The target was a DUF1428 domain-containing protein from Rhodobacterales.

Target sequence: MYIEAMVAPVKSASKDEYVATSQAMAKLFKQHGALAYCECWGSDVPDGKRTSFPLAVALEKDETCAICFITYPDKATRDSCMEAVMSDPEAEAMFQSLPLDGARMIFGGFETVVSA

Starting nanobody, numbered sequentially along the chain: QVQLQESGGGLVQAGGSLRLSCAASGYTRFTYIMGWYRQAPGKEREFVAAIRYYGRTEYADSVKGRFTISRDNAKNTVYLQMNSLKPEDTAVYYCAAALMPWSGLDYWGQGTQVTVSS

The predicted pose of the binder on its target:
């Protein structure tokens, strides 16, 4: 199992807009082989001292950390899905409509080493 | 640990042509935007051309009709065909990339010198 994870700073007041666009993104990723697309809204996220989710994305006072997990069967399926998404101009429009600062967004791919 | 490696620069006479290449390697096989910027001595870095993964292109006005950007997604490589070169095209040409539609141009090559003699 392979996971793409993302953390983004989202204007707290724009949650409904963020959720609506994320639902469209979820359909696109699932069409191209994602097993799950989970968008999570920060609820109980510590501020941290040396590092934290808020510090990692330079969170501002009127913003909330959102975390996205996209689950795939394997890395090959994730790479194929990303190929399809990056080949779709409508996906670019969806990303550009998200109420967040993409420059502060962090992301990466992870191999599952433990699953219970 | 995305790495960008430019090649194809050199010395050429005015009216001549050069083809620049830039290959991306490292963390991801995908770069959403690849492009070219240039900087002449004593000047600010300026946009030349960019191409999206799906093929949409953009050019600076100063190079439209003379330069053509293209990419080979299988090789994760971008090319800049430079025709009808002028002395004012003399600069260090930098390859740049954004990994994802939401990211900025965070990755830059070391640059390759293009010199156009009169």
């Amino acid at each position: 199992m392979y996971i793409e994870a993302m953390v983004a700073p989202v204007k707290s007041a724009s949650k409904d807009e963020y959720v609506a666009t994320s639902q469209a993104m979820a359909k696109l990723f699932k069409q191209h082989g994602a097993l799950a697309y989970c968008e999570c809204w920060g609820s109980d996220v510590p501020d941290g001292k040396r590092t934290s989710f808020p510090l990692a994305v330079a969170l501002e006072k009127d913003e909330t950390c959102a975390i996205c997990f996209i689950t795939y069967p394997d890395k090959a399926t994730r790479d194929s899905c990303m190929e399809a998404v990056m080949s779709d101009p409508e996906a670019e429009a969806m990303f550009q409509s998200l109420p967040l600062d993409g420059a502060r967004m962090i992301f990466g791919g992870f191999e599952t080493v433990v699953s219970a | 640990q995305v790495q960008l490696q430019e090649s194809g620069g050199g010395l050429v006479q005015a009216g001549g042509s050069l083809r620049l290449s830039c290959a991306a390697s490292g963390y991801t096989r995908f770069t959403y935007i690849m492009g070219w910027y240039r900087q002449a001595p004593g000047k600010e870095r300026e946009f030349v051309a960019a191409i999206r993964y799906y093929g949409r292109t953009e050019y600076a006005d100063s190079v439209k009709g003379r330069f053509t950007i293209s990419r080979d997604n299988a090789k994760n490589t971008v090319y800049l065909q430079m025709n009808s070169l002028k002395p004012e095209d003399t600069a260090v040409y930098y390859c740049a990339a954004a990994l994802m539609p939401w990211s900025g141009l965070d990755y830059w090559g070391q640059g390759t010198q293009v010199t156009v003699s009169s």

All structures and binding effects described here were computed rather than measured, and would have to be confirmed by experiment.

The first mutant carried phenylalanine in place of the binder's Tyr27, tryptophan in place of Tyr53 and valine in place of Ser103. Its predicted affinity was classed as compromised relative to the starting design, which remained the incumbent. In CDR2, Tyr53 had hydrogen-bonded to target Glu83 and rested against target Met86. Tryptophan still touched the glutamate but made neither of those interactions, a loss that may have outweighed the new contact between Val103 and target Phe107.

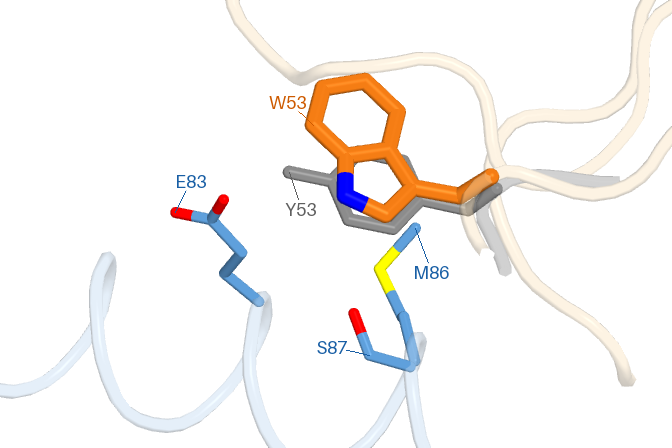
Tryptophan in place of Tyr53 near target Glu83, Met86 and Ser87, with the old side chain gray, the new one orange and target residues blue. Throughout, dashed lines are the polar contacts of just the one model drawn; the text follows the consensus of the predictions, so the two can differ.

What prolines in place of Tyr27 and Tyr53 produced was weaker predicted binding. Position 27, in CDR1, had little contact to lose. Pro53, however, traded target Glu83 and Met86 for target Ser87, and the binder's Phe30 lost touch with target Asp79 and Met82. Proline has no hydroxyl to offer a carboxylate, and its constrained backbone may also have altered the loops.

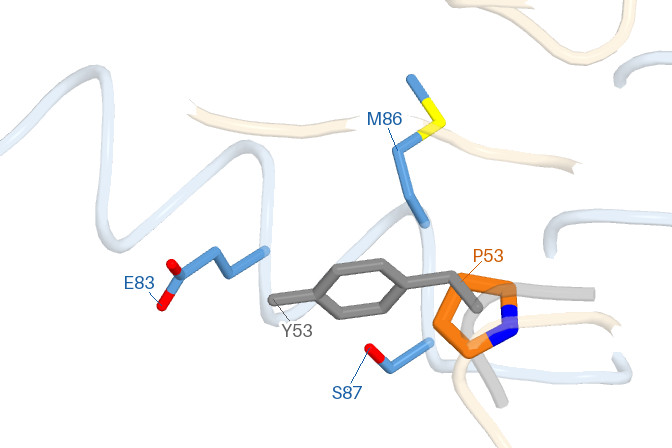
Proline in place of Tyr53, beside target Glu83, Met86 and Ser87.

Should the binder carry methionine in place of Tyr32, glycine in place of Pro101 and threonine in place of Ser103, its affinity was expected to fall steeply. No reliable binding orientation emerged, leaving only the old contacts as clues. Tyr32 had hydrogen-bonded to target Glu92, while Pro101 in CDR3 had lain against target Phe95. Methionine cannot supply that hydrogen bond, and glycine plausibly loosened a loop that proline had stiffened.

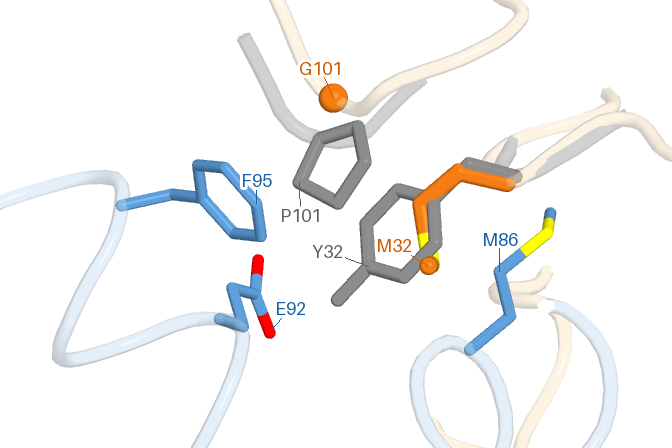
Methionine in place of Tyr32 and glycine in place of Pro101, laid onto the incumbent's pose with target Met86, Glu92 and Phe95.

The mutant with phenylalanine in place of Tyr27 and arginines in place of Thr31 and Ser103 performed far worse than the incumbent in the predictions. The original residues had only grazed target Arg78, Met86 and Gly102, respectively, so their contacts did not explain the decline. The mutant could not be placed with confidence, perhaps because long, charged side chains were hard to accommodate at the rim of the site.

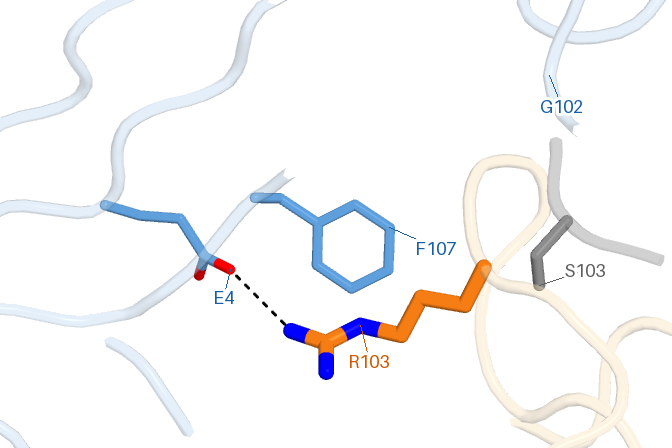
Arginine in place of Ser103, with target Glu4, Gly102 and Phe107.

Applied together, tryptophan in place of Phe30 and serine in place of Tyr32 were predicted to benefit binding, and this mutant became the incumbent. Trp30 preserved contact with target Asp79, Met82 and Met86, reached target Arg78 and hydrogen-bonded to target Glu83. Ser32 gave up the bond to target Glu92, a residue against which the binder's Pro101 now settled. The indole, with its broader face and hydrogen-bond donor, may have more than repaid that loss, although neither CDR1 substitution was tried alone.

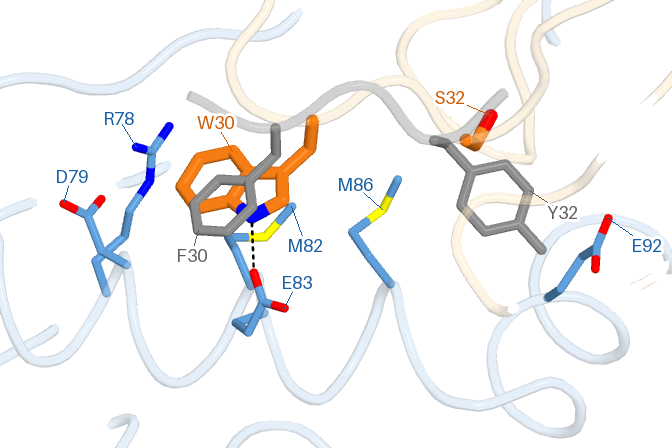
Tryptophan in place of Phe30 and serine in place of Tyr32, with target Arg78, Asp79, Met82, Glu83, Met86 and Glu92.

Next came asparagine in place of Tyr54, serine in place of Met100 and phenylalanine in place of Trp102. Relative to the incumbent, computed affinity was lowered. Asn54 still hydrogen-bonded to target Glu92 but no longer covered target Pro89, and Ser100 fell short of target Met82 and Met86. Phe102 exchanged target Met6 and Phe107 for target Leu98 and Leu100. The smaller side chains probably buried less of this largely nonpolar surface.

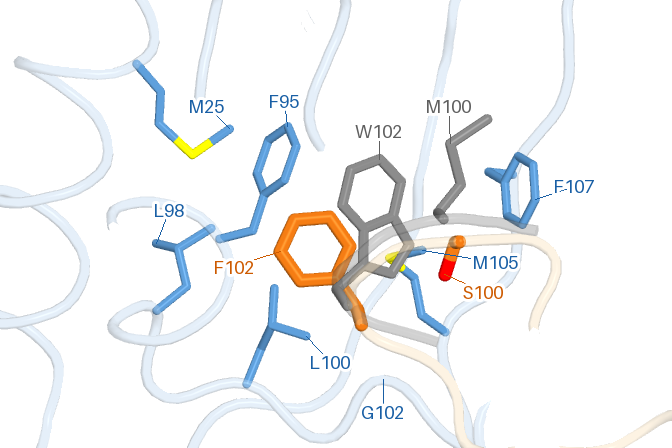
Phenylalanine in place of Trp102 and serine in place of Met100, among target Met25, Phe95, Leu98, Leu100, Gly102, Met105 and Phe107.

With proline in place of Arg52 and alanine in place of Pro101, predicted affinity was classed as severely compromised. The modelled complex was too uncertain to interpret. In the incumbent, Arg52 of CDR2 had formed a salt bridge with target Glu92, and Pro101 had touched that same glutamate and target Phe95. Removing both the charge and the ring presumably undermined this patch from two sides.

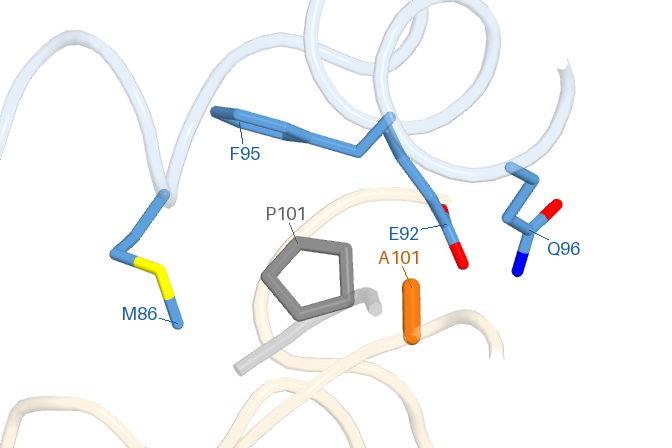
Alanine in place of Pro101, superimposed on the incumbent's pose with target Met86, Glu92, Phe95 and Gln96.

Serines in place of Trp30 and Tyr54, with phenylalanine in place of Trp102, produced weaker modelled binding. Ser30 scarcely reached the helix that tryptophan had covered, Ser54 lost target Pro89, and Phe102 lost target Phe107. The binder's Arg52 also lost its salt bridge, and Tyr53 its hydrogen bond. New CDR3 contacts, including a backbone bond from Gly104 to target Gly102, apparently could not compensate.

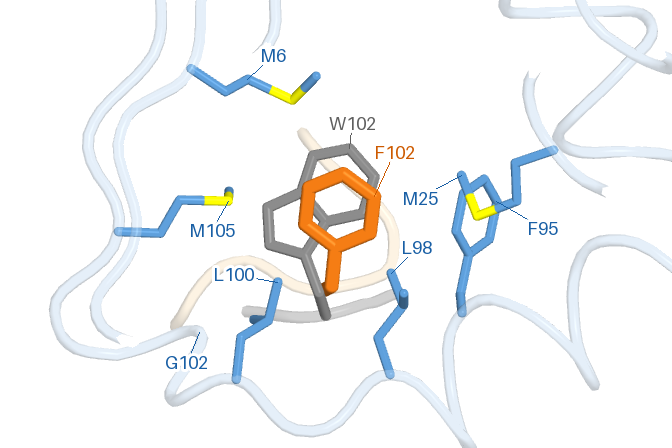
Phenylalanine in place of Trp102, with target Met6, Met25, Phe95, Leu98, Leu100, Gly102 and Met105.

Should the binder carry arginine in place of Trp30, tryptophan in place of Ser32 and valine in place of Trp102, its affinity was expected to rise. All three substitutions passed into the new incumbent. Arg30 retained only target Met86, but Trp32 spread across target Val85, Met86, Glu92 and Phe95 and hydrogen-bonded to the glutamate. Val102 surrendered target Met6, Met105 and Phe107 while gaining contact with target Gln96 and a backbone hydrogen bond with target Ala103.

Elsewhere, the binder's Thr28 bonded to target Lys75, and Arg29 switched its salt bridge from target Asp79 to Glu4, though it came close to the like charge of target Arg78. Placing an indole where it could meet both nonpolar surface and a carboxylate was a plausible source of the gain, but the credit belonged to the combination.

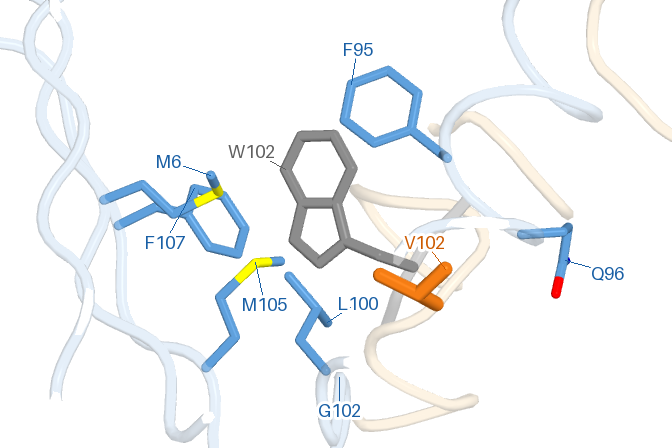
Valine in place of Trp102, with target Met6, Phe95, Gln96, Leu100, Gly102, Met105 and Phe107.

The mutant with asparagine in place of Tyr54, serine in place of Met100 and aspartate in place of Ser103 was predicted to perform far worse than the incumbent. It yielded no dependable arrangement on the target. Tyr54 had covered target Pro89, and Met100 had by now come to lie against target Phe95, Met105 and Phe107. Short polar side chains were probably poor partners for these hydrophobic residues.

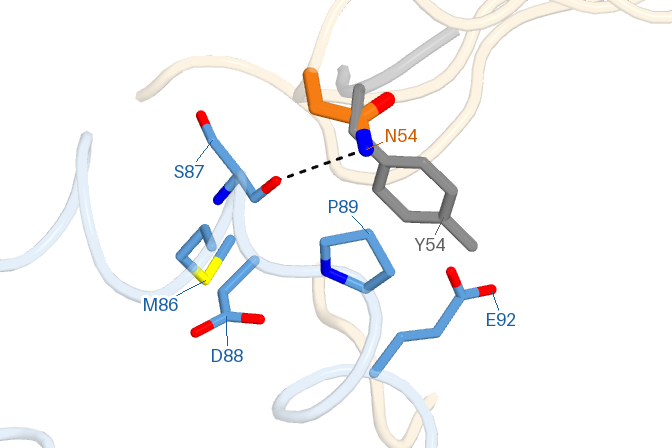
Asparagine in place of Tyr54, beside target Met86, Ser87, Asp88, Pro89 and Glu92.

Applied to the incumbent, leucine in place of Pro101 and glycine in place of Ser103 were predicted to be highly detrimental to binding. The mutant's position on the target was uncertain. Ser103 had made only glancing contact, whereas Pro101 had fitted against target Glu92 and Phe95, with its backbone bonded to target Gln96. Since leucine is also nonpolar, a change in loop shape or rigidity seemed a likelier cause than a lack of hydrophobicity.

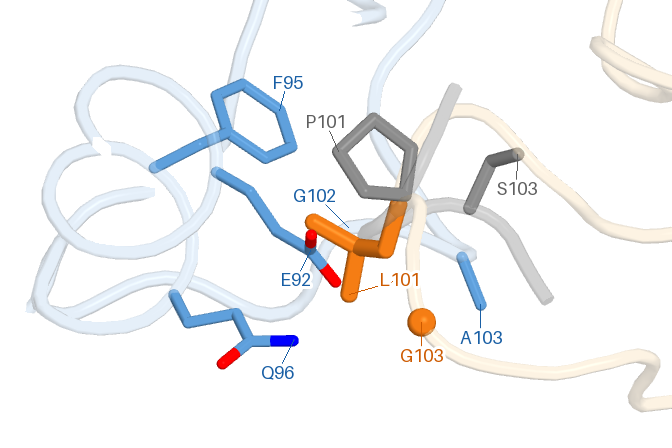
Leucine in place of Pro101 and glycine in place of Ser103, with target Glu92, Phe95, Gln96, Gly102 and Ala103.

Another mutant had lysine in place of Arg52, leucine in place of Val102 and histidine in place of Ser103. Its computed affinity lay far below the incumbent's. Lys52 preserved the salt bridge, and His103 gained contacts with target Met105 and Phe107. Leu102, however, lacked the backbone bond to target Ala103, and the binder's Thr28 and Trp32 lost their hydrogen bonds too. Added bulk in CDR3 may have disturbed the seating of CDR1.

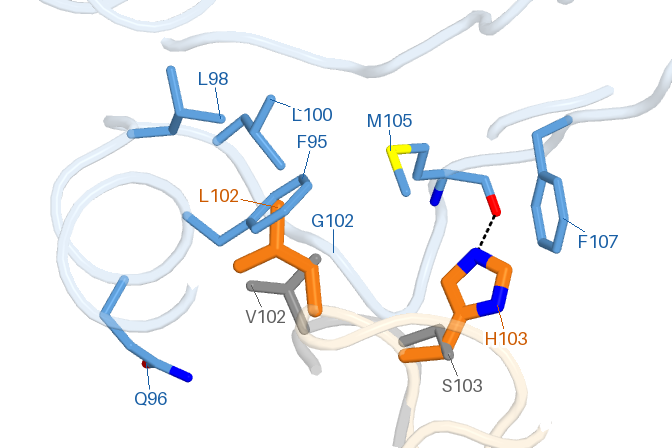
Leucine in place of Val102 and histidine in place of Ser103, with target Phe95, Gln96, Leu98, Leu100, Gly102, Met105 and Phe107.

For phenylalanine in place of Arg30, histidine in place of Pro101 and arginine in place of Val102, predicted affinity was greatly compromised. No trustworthy complex was obtained. Pro101 and Val102 had both leaned on target Phe95, and larger, more polar replacements may have fitted badly around its ring.

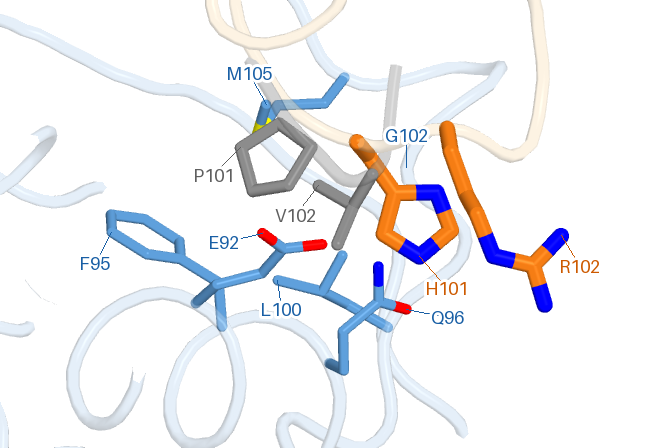
Arginine in place of Val102 and histidine in place of Pro101, laid onto the incumbent's pose with target Glu92, Phe95, Gln96, Leu100, Gly102 and Met105.

What leucine in place of Trp32 and valine in place of Met100 produced was much weaker predicted binding. Leu32 merely brushed target Met86 and Glu92, and neither new side chain reached target Phe95. The binder shifted, and its Arg29 lost the salt bridge to target Glu4. Both replacements were hydrophobic, which suggested that reach, shape and perhaps the indole's hydrogen bond mattered as well.

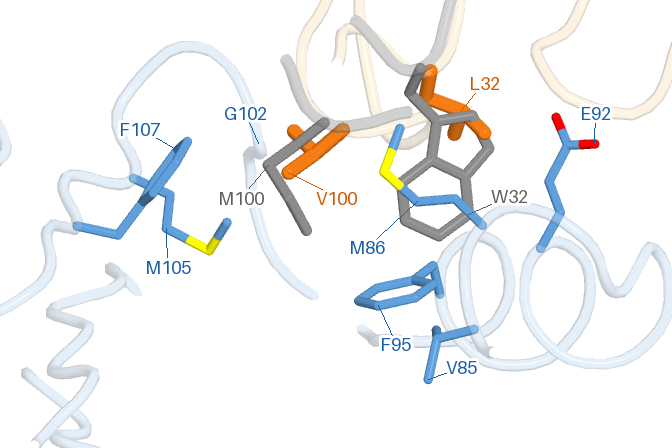
Leucine in place of Trp32 and valine in place of Met100, with target Val85, Met86, Glu92, Phe95, Gly102, Met105 and Phe107.

Should the binder carry arginine in place of Thr31 and glutamine in place of Tyr54, its affinity was expected to drop sharply. The new contacts could not be established. Glutamine removed the ring that had rested on target Ser87 and Pro89, while Arg31 had already appeared in another mutant that could not be placed. Either substitution, or both, could have been responsible.

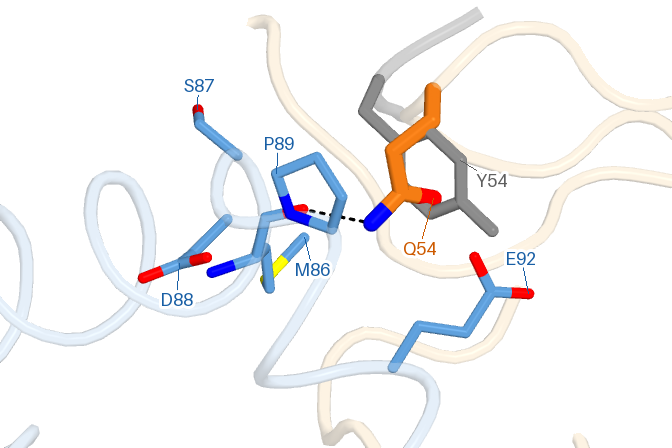
Glutamine in place of Tyr54, near target Met86, Ser87, Asp88, Pro89 and Glu92.

The mutant with glycine in place of Tyr53 and histidine in place of Tyr54 performed worse than the incumbent in the predictions. His54 kept the tyrosine's partners, adding target Asp88 and a backbone bond with target Met86. Gly53 lost its hold on target Glu83, which instead formed a salt bridge with the binder's Arg30, and Arg29 left target Glu4 and Phe107. The new interactions apparently did not make up for those lost.

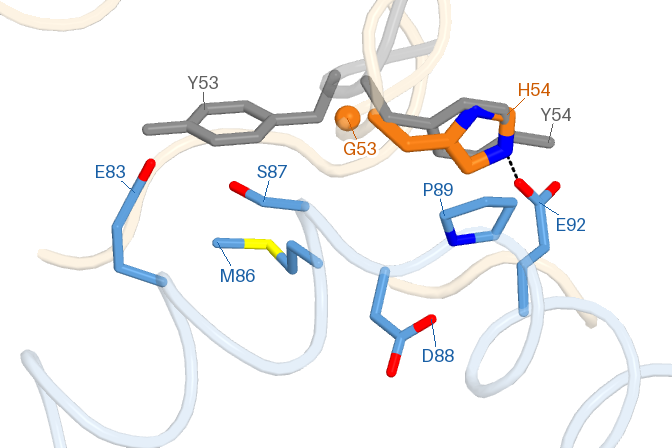
Histidine in place of Tyr54 and glycine in place of Tyr53, with target Glu83, Met86, Ser87, Asp88, Pro89 and Glu92.

The best design overall was therefore the ninth mutant, which differed from the start by arginine in place of Phe30, tryptophan in place of Tyr32 and valine in place of Trp102. It was predicted to bind far better than the starting nanobody, with moderate confidence in the modelled interface.

Final sequence: QVQLQESGGGLVQAGGSLRLSCAASGYTRRTWIMGWYRQAPGKEREFVAAIRYYGRTEYADSVKGRFTISRDNAKNTVYLQMNSLKPEDTAVYYCAAALMPVSGLDYWGQGTQVTVSS

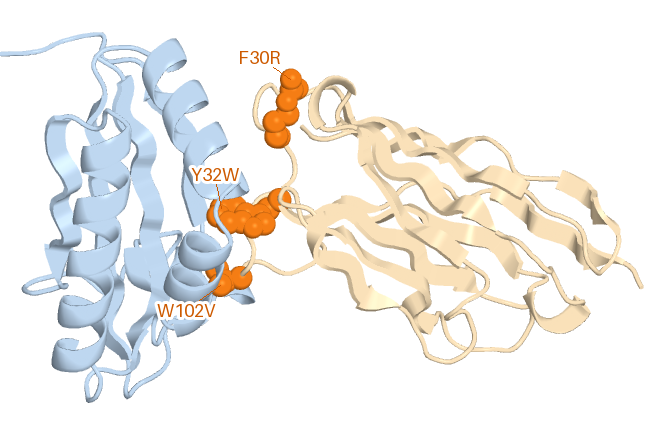
The whole final complex, with the target pale blue, the binder pale orange and the side chains that differ from the start as orange spheres.

The predictions favored a binder that covered target Met86, Phe95 and Phe107 while supplying polar partners to target Glu83 and Glu92. In CDR1, this meant a large aromatic residue at position 30 or 32, best realized as Trp32 alongside Arg30. In CDR2, it meant a positive Arg52 facing target Glu92, with Tyr53 and Tyr54 each providing a ring and a hydrogen bond. In CDR3, it meant nonpolar Leu99, long Met100, rigid Pro101 and, in this combination, compact Val102.

The predictions disfavored replacing Pro101 or either of those CDR2 tyrosines, shortening Met100, placing arginine at position 31, enlarging Ser103, or leaving both positions 30 and 32 without an aromatic ring. Because every mutant combined substitutions, these preferences for individual positions remained inferences.